# Nanobody interface review: DUF86 domain-containing protein

The target was a DUF86 domain-containing protein from Alphaproteobacteria.

Target sequence: MPSKASDPYRRLIDIRDNIRFAHSFVEGLTYEAFSGNLLVFYGVTRRLEIISEASRGLPAELKERHSHIQWSAIAGAGNVYRHDNVYRHDYEAVERRLIWGTIHERLPELLAVVEQELAGSSE

Starting nanobody, numbered sequentially: QVQLQESGGGLVQSGGSLRLSCAASRNRVYFYLMGWYRQAPGNQRELVASISLSGKTNYVDSVKGRFTISRDIAENTVYLQMNSLNPEDTAVYYCKGEYYKGIDLYDYWGKGTQVTVSS

Predicted structure:
């Protein structure tokens, strides 16, 4: 059998760790404090880029087991902000709200899926 | 609709241990912060311990070193290990979950489980 099992495991670890980093960066902040903090914004958007990249490499069978996750949205989330936001000193309120929503509504559900898959790989 | 279900309460002798569990339903609400609160008769409900998705914990001073909060993200469940119990720990223990919808923070409470510590 091929050794592809180790590659999905590494991707799951990357997703898990970077979801936790993203959550830790915004912990205790109101939306207003988040939206006005460029350092936090760059930290979180880099976490989202890593999560998106790792998710694109996950096996189709894994994604099919968790069809309630919008995998195409996860895969695309990191790209929307990387190109424009790197070269801008301020960012639009729409982008801030989208990132806030991703962190607080989408990433917790994805984290649960990732933890389930990691626990299953130890069986 | 989210439902929180506590379990593990009961009667225990002073110095004993109990482990509380609180499971959230599978209705796709994943809490940003989960915690345990307690209320003794005649008192206000007070925080006992909380744990975030990043794993950060907080404890009230009276339980530090005796109680440990943990969570299983995959099972959407939070636990409270209670050691070295004393009669002052007697209370109804409530599970709480906090989640965001948009920029707004919402919370849900469990129904509570009785913990009674006899001398």
């Amino acid at each position: 059998m091929p050794s592809k099992a180790s590659d999905p495991y590494r991707r799951l670890i990357d997703i898990r760790d970077n979801i936790r980093f993203a959550h830790s960066f915004v912990e205790g902040l109101t939306y207003e404090a988040f939206s006005g903090n460029l350092l936090v914004f760059y930290g979180v958007t880099r976490r989202l880029e890593i999560i998106s990249e790792a998710s694109r490499g996950l096996p189709a069978e894994l994604k099919e087991r968790h069809s309630h996750i919008q995998w195409s949205a996860i895969a695309g989330a990191g790209n929307v902000y990387r190109h424009d936001n790197v070269y801008r000193h301020d960012y639009e309120a729409v982008e801030r709200r989208l990132i806030w929503g991703t962190i607080h509504e989408r990433l917790p559900e994805l984290l649960a899926v990732v933890e389930q898959e990691l626990a299953g790989s130890s069986e | 609709q989210v439902q929180l279900q506590e379990s593990g309460g009961g009667l225990v002798q002073s110095g004993g241990s109990l482990r509380l569990s609180c499971a959230a339903s599978r209705n796709r609400v994943y809490f940003y912060l989960m915690g345990w609160y307690r209320q003794a008769p005649g008192n206000q409900r007070e925080l006992v311990a909380s744990i975030s998705l990043s794993g950060k914990t907080n404890y009230v001073d009276s339980v530090k070193g005796r109680f440990t909060i943990s969570r299983d993200i995959a099972e959407n469940t939070v636990y409270l290990q209670m050691n070295s119990l004393n009669p002052e720990d007697t209370a109804v223990y409530y599970c709480k979950g906090e989640y965001y919808k948009g920029i707004d923070l919402y919370d849900y409470w469990g129904k509570g489980t009785q913990v009674t510590v006899s001398s």

All structures and binding changes were computed from predicted interfaces, not measured.

## CDR1 and CDR2 along the target's helices

Round 1, R28Y/S52R/L53I, ranked far lower than the starting design, which remained the parent. In CDR2, R52 replaced a hydrogen bond to target E27 with a salt bridge, and I53 kept leucine's contacts with target H23 and P108 while adding L111. In CDR1, Y28 lost arginine's hydrogen bond and packing with target H68, which may have outweighed those gains.

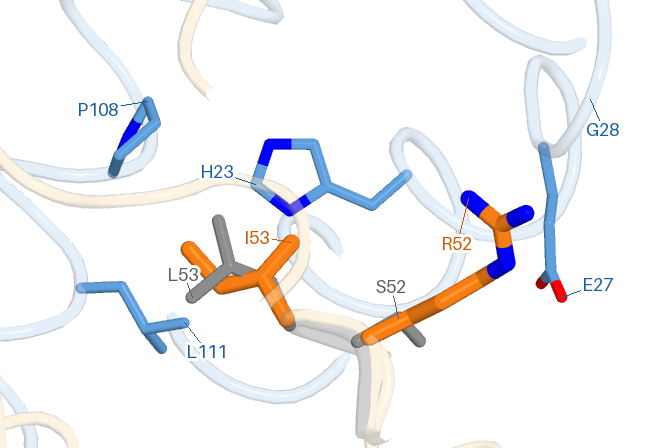
L53I and S52R near target H23, E27, P108 and L111, with old side chains gray, new ones orange and target residues blue. Only one of the repeated predictions is pictured each time, with dashes for its possible hydrogen bonds; the text counts only contacts that most of the models share.

Round 2 tried Y30I/Y32K/Y100R and was predicted to bind much more weakly. The parent's Y30 lay against target P108, E109 and A112, its Y32 against target H104, and its Y100 against target W100 and H104. The variant could not be placed reliably, perhaps because so much aromatic surface went at once.

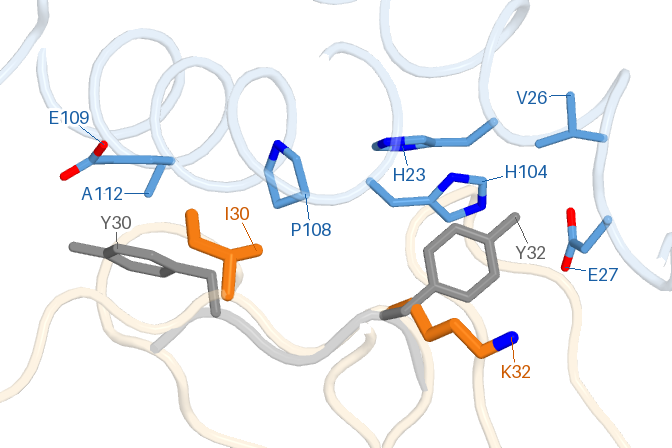
Y30I and Y32K, overlaid on the parent's pose, near target H104, P108 and E109.

R28Q/Y30F/S52D, in round 3, was far inferior by the score. Its pose was uncertain, but D52 would bring a negative charge toward target E27, and Q28 might not reach target H68. The cost of removing the binder's Y30 hydroxyl could not be separated out.

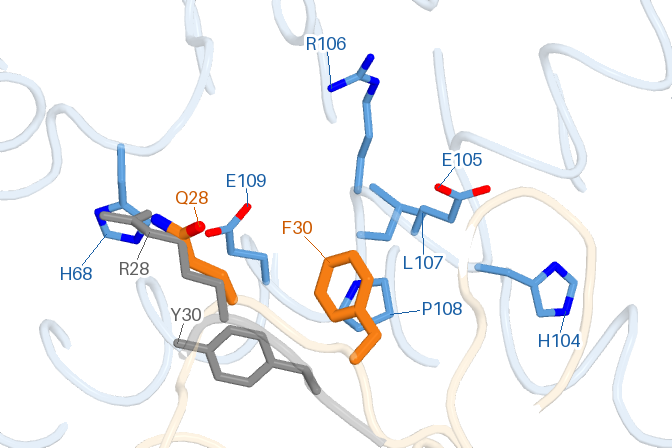
Y30F and R28Q on the parent's pose, near target H68, P108 and E109.

In round 4, Y32F/S52D/I103V ranked much worse. Two mutations only trimmed side chains: binder Y32 beside target H104, and binder I103 beside target Y31 and R97. Repulsion between D52 and target E27 was again plausible, though no dependable structure confirmed it.

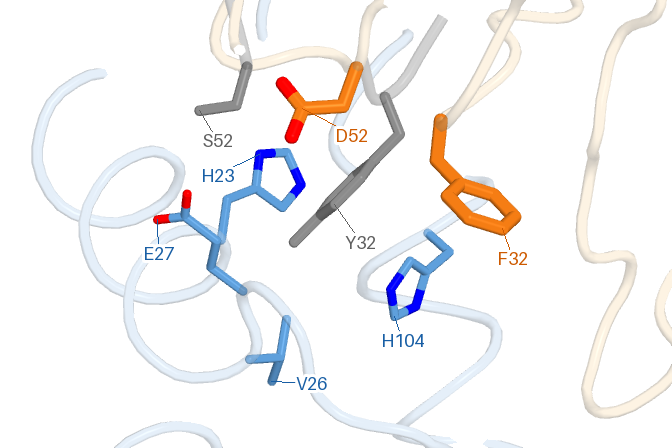
Y32F and S52D near target H23, E27 and H104.

Round 5's Y32A/L53A/G102R was predicted to diminish binding sharply. The alanines shortened side chains resting on target H104, H23 and P108, while arginine replaced a CDR3 glycine whose backbone hydrogen-bonded to target W100 and E105. The new contacts were unresolved.

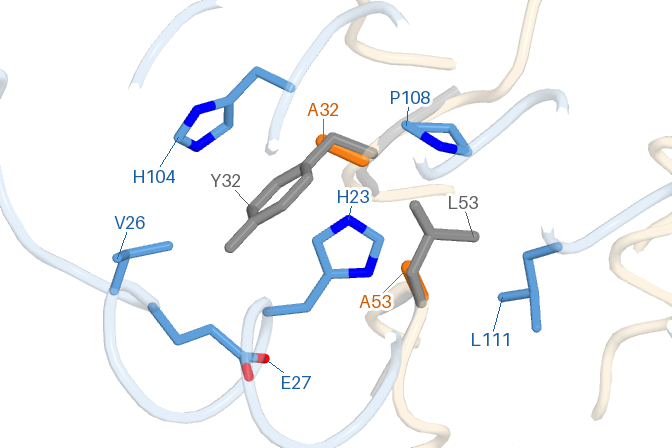
L53A and Y32A on the parent's pose, near target H23, H104 and P108.

## CDR3 and the contacts around target E27

Round 6 introduced K56R/G102Y, which ranked lower. Binder K56 had only grazed target E27, whereas R56 formed a salt bridge with it, and Y102 kept the backbone bonds to target W100 and E105. These contacts did not explain the decline.

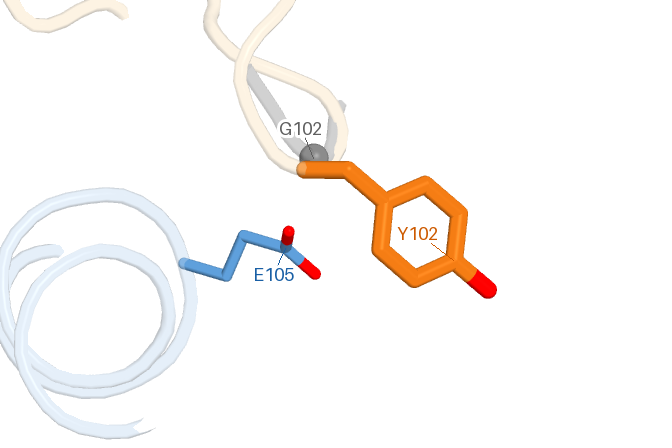
G102Y beside target E105.

With Y30L/S52K/G102A, round 7 ranked far worse. It removed the ring lying on target P108, put a long side chain where serine had bonded to target E27, and restricted the CDR3 backbone. No reliable pose emerged, so a charge complementary to E27 was not enough in this combination.

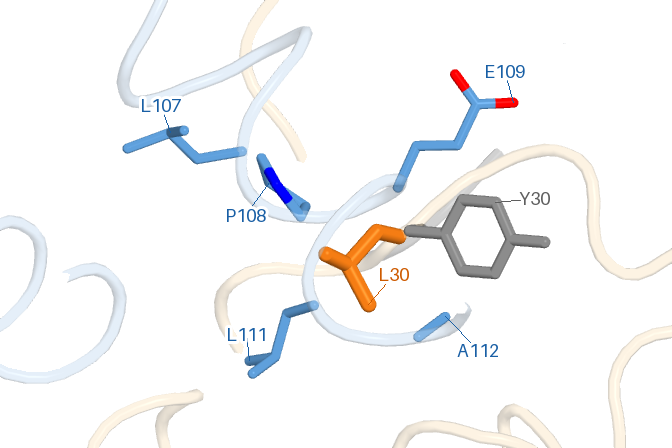
Y30L on the parent's pose, near target P108, E109 and A112.

For K56H/Y100K, round 8 predicted much weaker binding and left the geometry uncertain. Since binder K56 had hardly met the target, the likelier cause was losing the Y100 ring, whose flat face suited target W100 and H104.

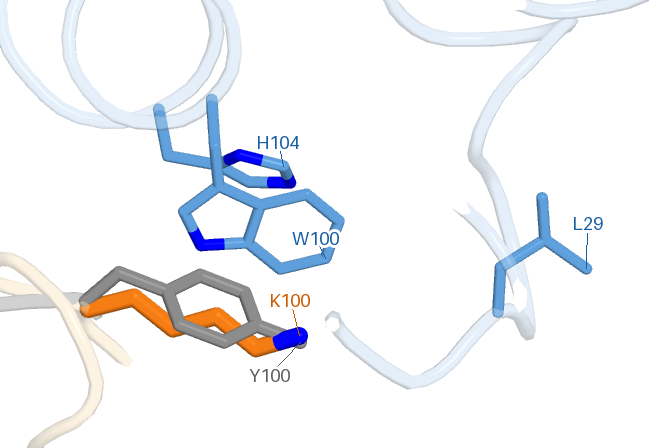
Binder Y100K on the parent's pose, near target W100 and H104.

Round 9, Y32W/L53N/Y100W, was greatly inferior by the score. Larger rings may have crowded target H104, and polar asparagine may have replaced leucine poorly against target H23 and P108. Without a trustworthy pose, neither idea could be checked.

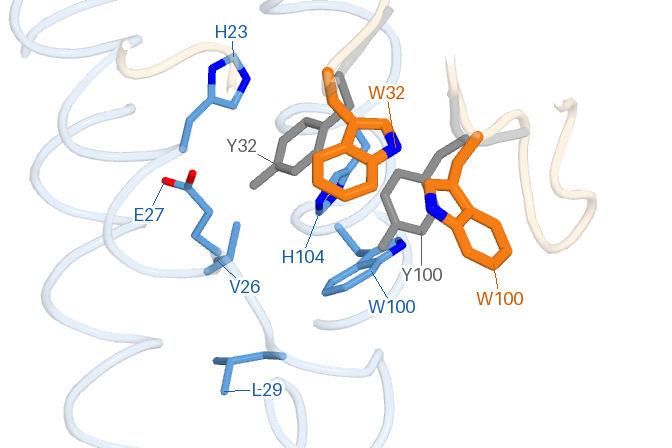
Binder Y100W and Y32W on the parent's pose, near target H23, W100 and H104.

## The CDR2 serines and the CDR3 tip

S54H/K101G/G102T ranked far lower in round 10 and gave no clear placement. Binder S54 had sat against target S24 and hydrogen-bonded to E27, a spot possibly too tight for histidine. In CDR3, K101 had only brushed target E105, but branched T102 may have disturbed the backbone bonds.

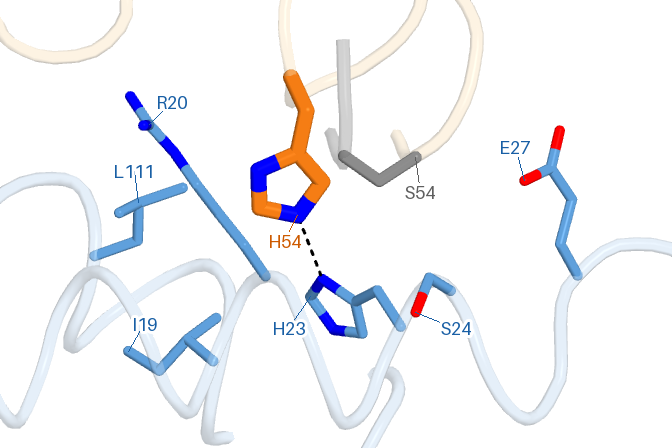
S54H near target R20, H23, S24 and E27.

Round 11 combined L53V/S54V/I103G and was predicted to weaken binding greatly. V53 had less reach toward target P108, V54 had no hydroxyl for target E27, and G103 had no side chain for target Y31 and R97. The uncertain structure could not show which mattered.

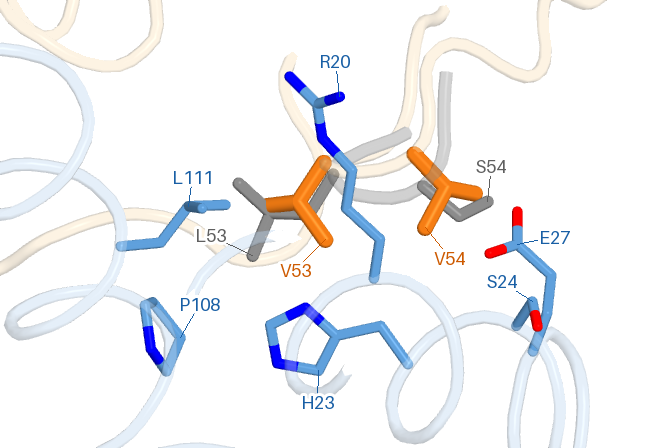
S54V and L53V near target S24, E27 and P108.

In round 12, S52L/S54N ranked much worse. Both binder hydroxyls that had bonded to target E27 were gone. Although the variant's contacts were unresolved, the result suggested that this carboxylate favored small hydrogen-bond donors.

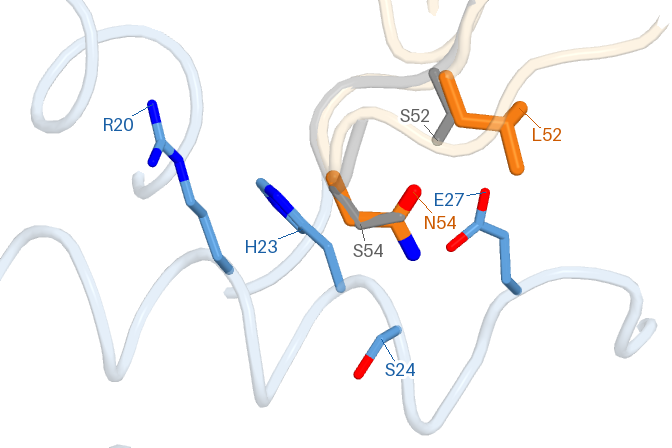
S54N and S52L on the parent's pose, near target S24 and E27.

Round 13's S54Y/G102S/I103T was far inferior by the score, leaving the starting design as parent. Tyrosine retained a hydroxyl but probably held it too far out for target E27. The CDR3 mutations added polar groups near target W100 and Y31, and the complex could not be modelled with confidence.

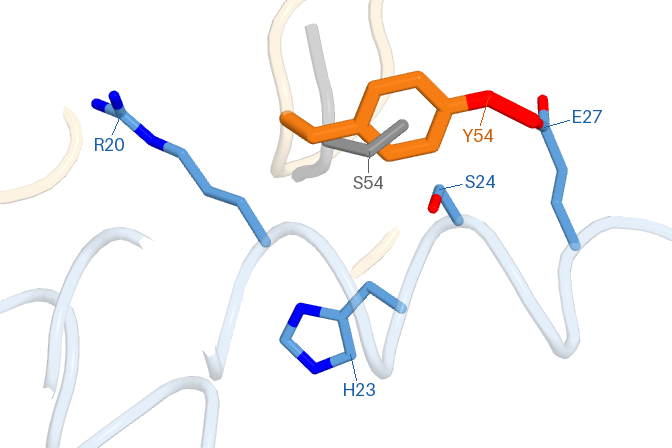
S54Y near target R20, H23, S24 and E27.

## CDR1 and the CDR3 backbone

Round 14 tried L33A/I103G/L105P, which ranked higher and became the parent. G103 gave up isoleucine's packing against target Y31 and R97 and made a backbone hydrogen bond to target E105, which binder Y100 now also touched. Binder G102 lost its bond to target W100, and binder R28 its packing on target H68.

Binder positions 33 and 105 made no lasting target contact before or after. Glycine's flexibility and proline's rigidity may have reshaped CDR3 together, but no mutation was isolated, and I103G had also been part of round 11.

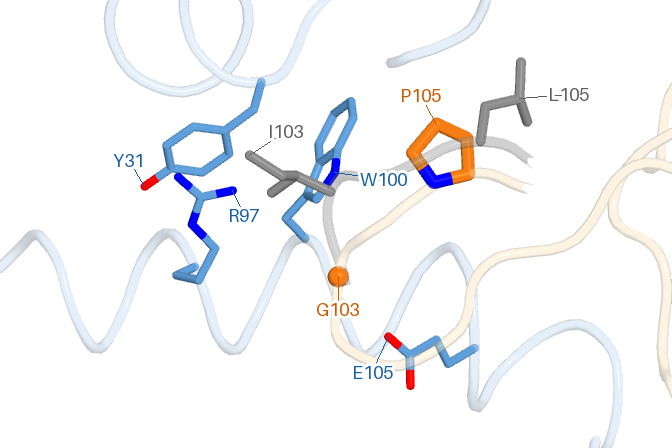
I103G and L105P with target Y31, R97, W100 and E105.

F31Y/S54N/Y100L, in round 15, was predicted to bind far more weakly than the new parent. Binder F31 had only skimmed target P108, so suspicion fell on losing the serine at target E27 or the ring against target W100, H104 and E105. The variant's placement was unreliable.

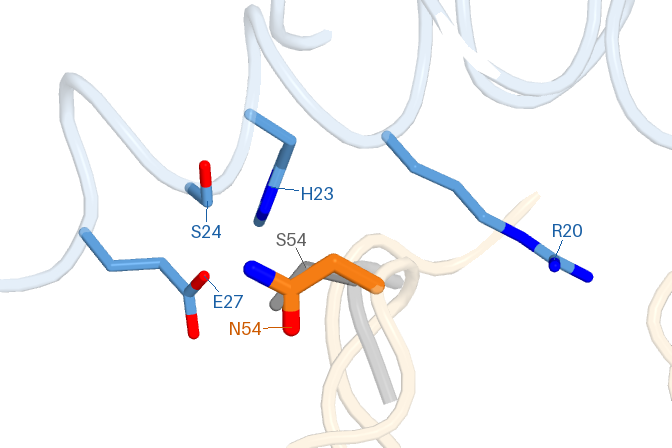
S54N on the parent's pose, near target S24 and E27.

Round 16, N27Q/Y30E/G102R, ranked much lower, with no settled pose. Binder N27 had been marginal at target Q116. More plausibly, E30 hurt by replacing a packing ring with an acid beside target E109, or R102 strained the backbone bonded to target E105.

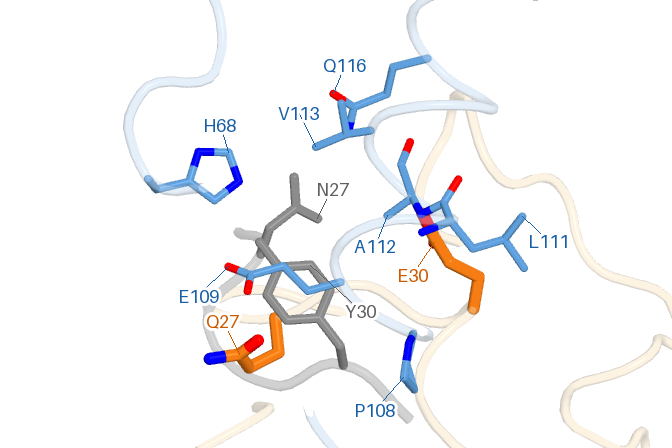
Y30E and N27Q on the parent's pose, near target P108, E109 and Q116.

In round 17, Y32G/T57I was predicted to boost binding and was carried forward. Binder Y32 had by then rested on target H23 and H104; G32 made no persistent contact, nor did either residue at binder position 57. Binder G103 gained a backbone hydrogen bond to target W100. Removing the ring may have let CDR3 settle closer, although I57 could have contributed indirectly.

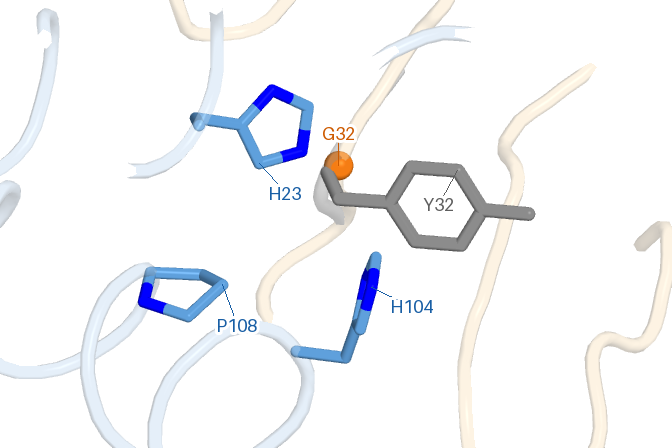
Y32G near target H23, H104 and P108.

Round 18 made S54G/G103K, which ranked far worse than that parent. G54 lacked the hydroxyl for target E27, and K103 may have disfavored the backbone shape that reached target W100 and E105. Its contacts could not be established.

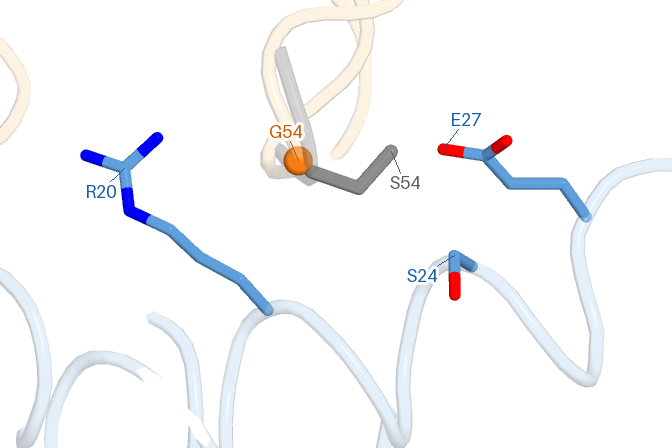
S54G on the parent's pose, near target R20, S24 and E27.

## The whole interface

The best design came from round 17 and carried Y32G/L33A/T57I/I103G/L105P. It ranked higher than the start, and its interface was predicted with moderate confidence.

Final sequence: QVQLQESGGGLVQSGGSLRLSCAASRNRVYFGAMGWYRQAPGNQRELVASISLSGKINYVDSVKGRFTISRDIAENTVYLQMNSLNPEDTAVYYCKGEYYKGGDPYDYWGKGTQVTVSS

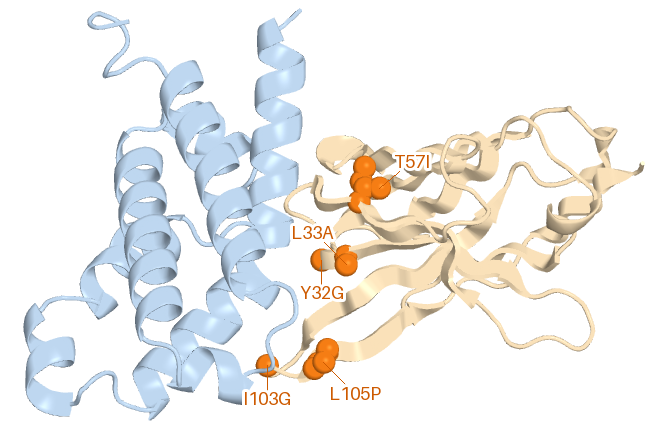
The final complex, with the target pale blue, the binder pale orange and side chains that differ from the start as orange spheres.

The predictions favored a binder with tyrosine at 30, against target P108, E109 and A112, and at 100, against target W100, H104 and E105. In CDR2 they favored small hydroxyl donors at 52 and 54 for target E27, flanking a hydrophobic L53 on target H23, P108 and L111. In CDR3, glycines at 102 and 103 offered backbone bonds to target E105, with G103 also reaching W100. Binder R28 touched target H68, while framework I73 and A74, never varied, covered target L111, A112, E115 and Q116.

The predictions disfavored combinations that placed acids near target E27 or E109, enlarged the CDR2 serines, or replaced binder Y30, Y100 or G102. New salt bridges to target E27 did not rescue their variants, and the binder's Y32 ring was dispensable in the later background. Because every round changed several residues, these preferences remained inferences about individual positions.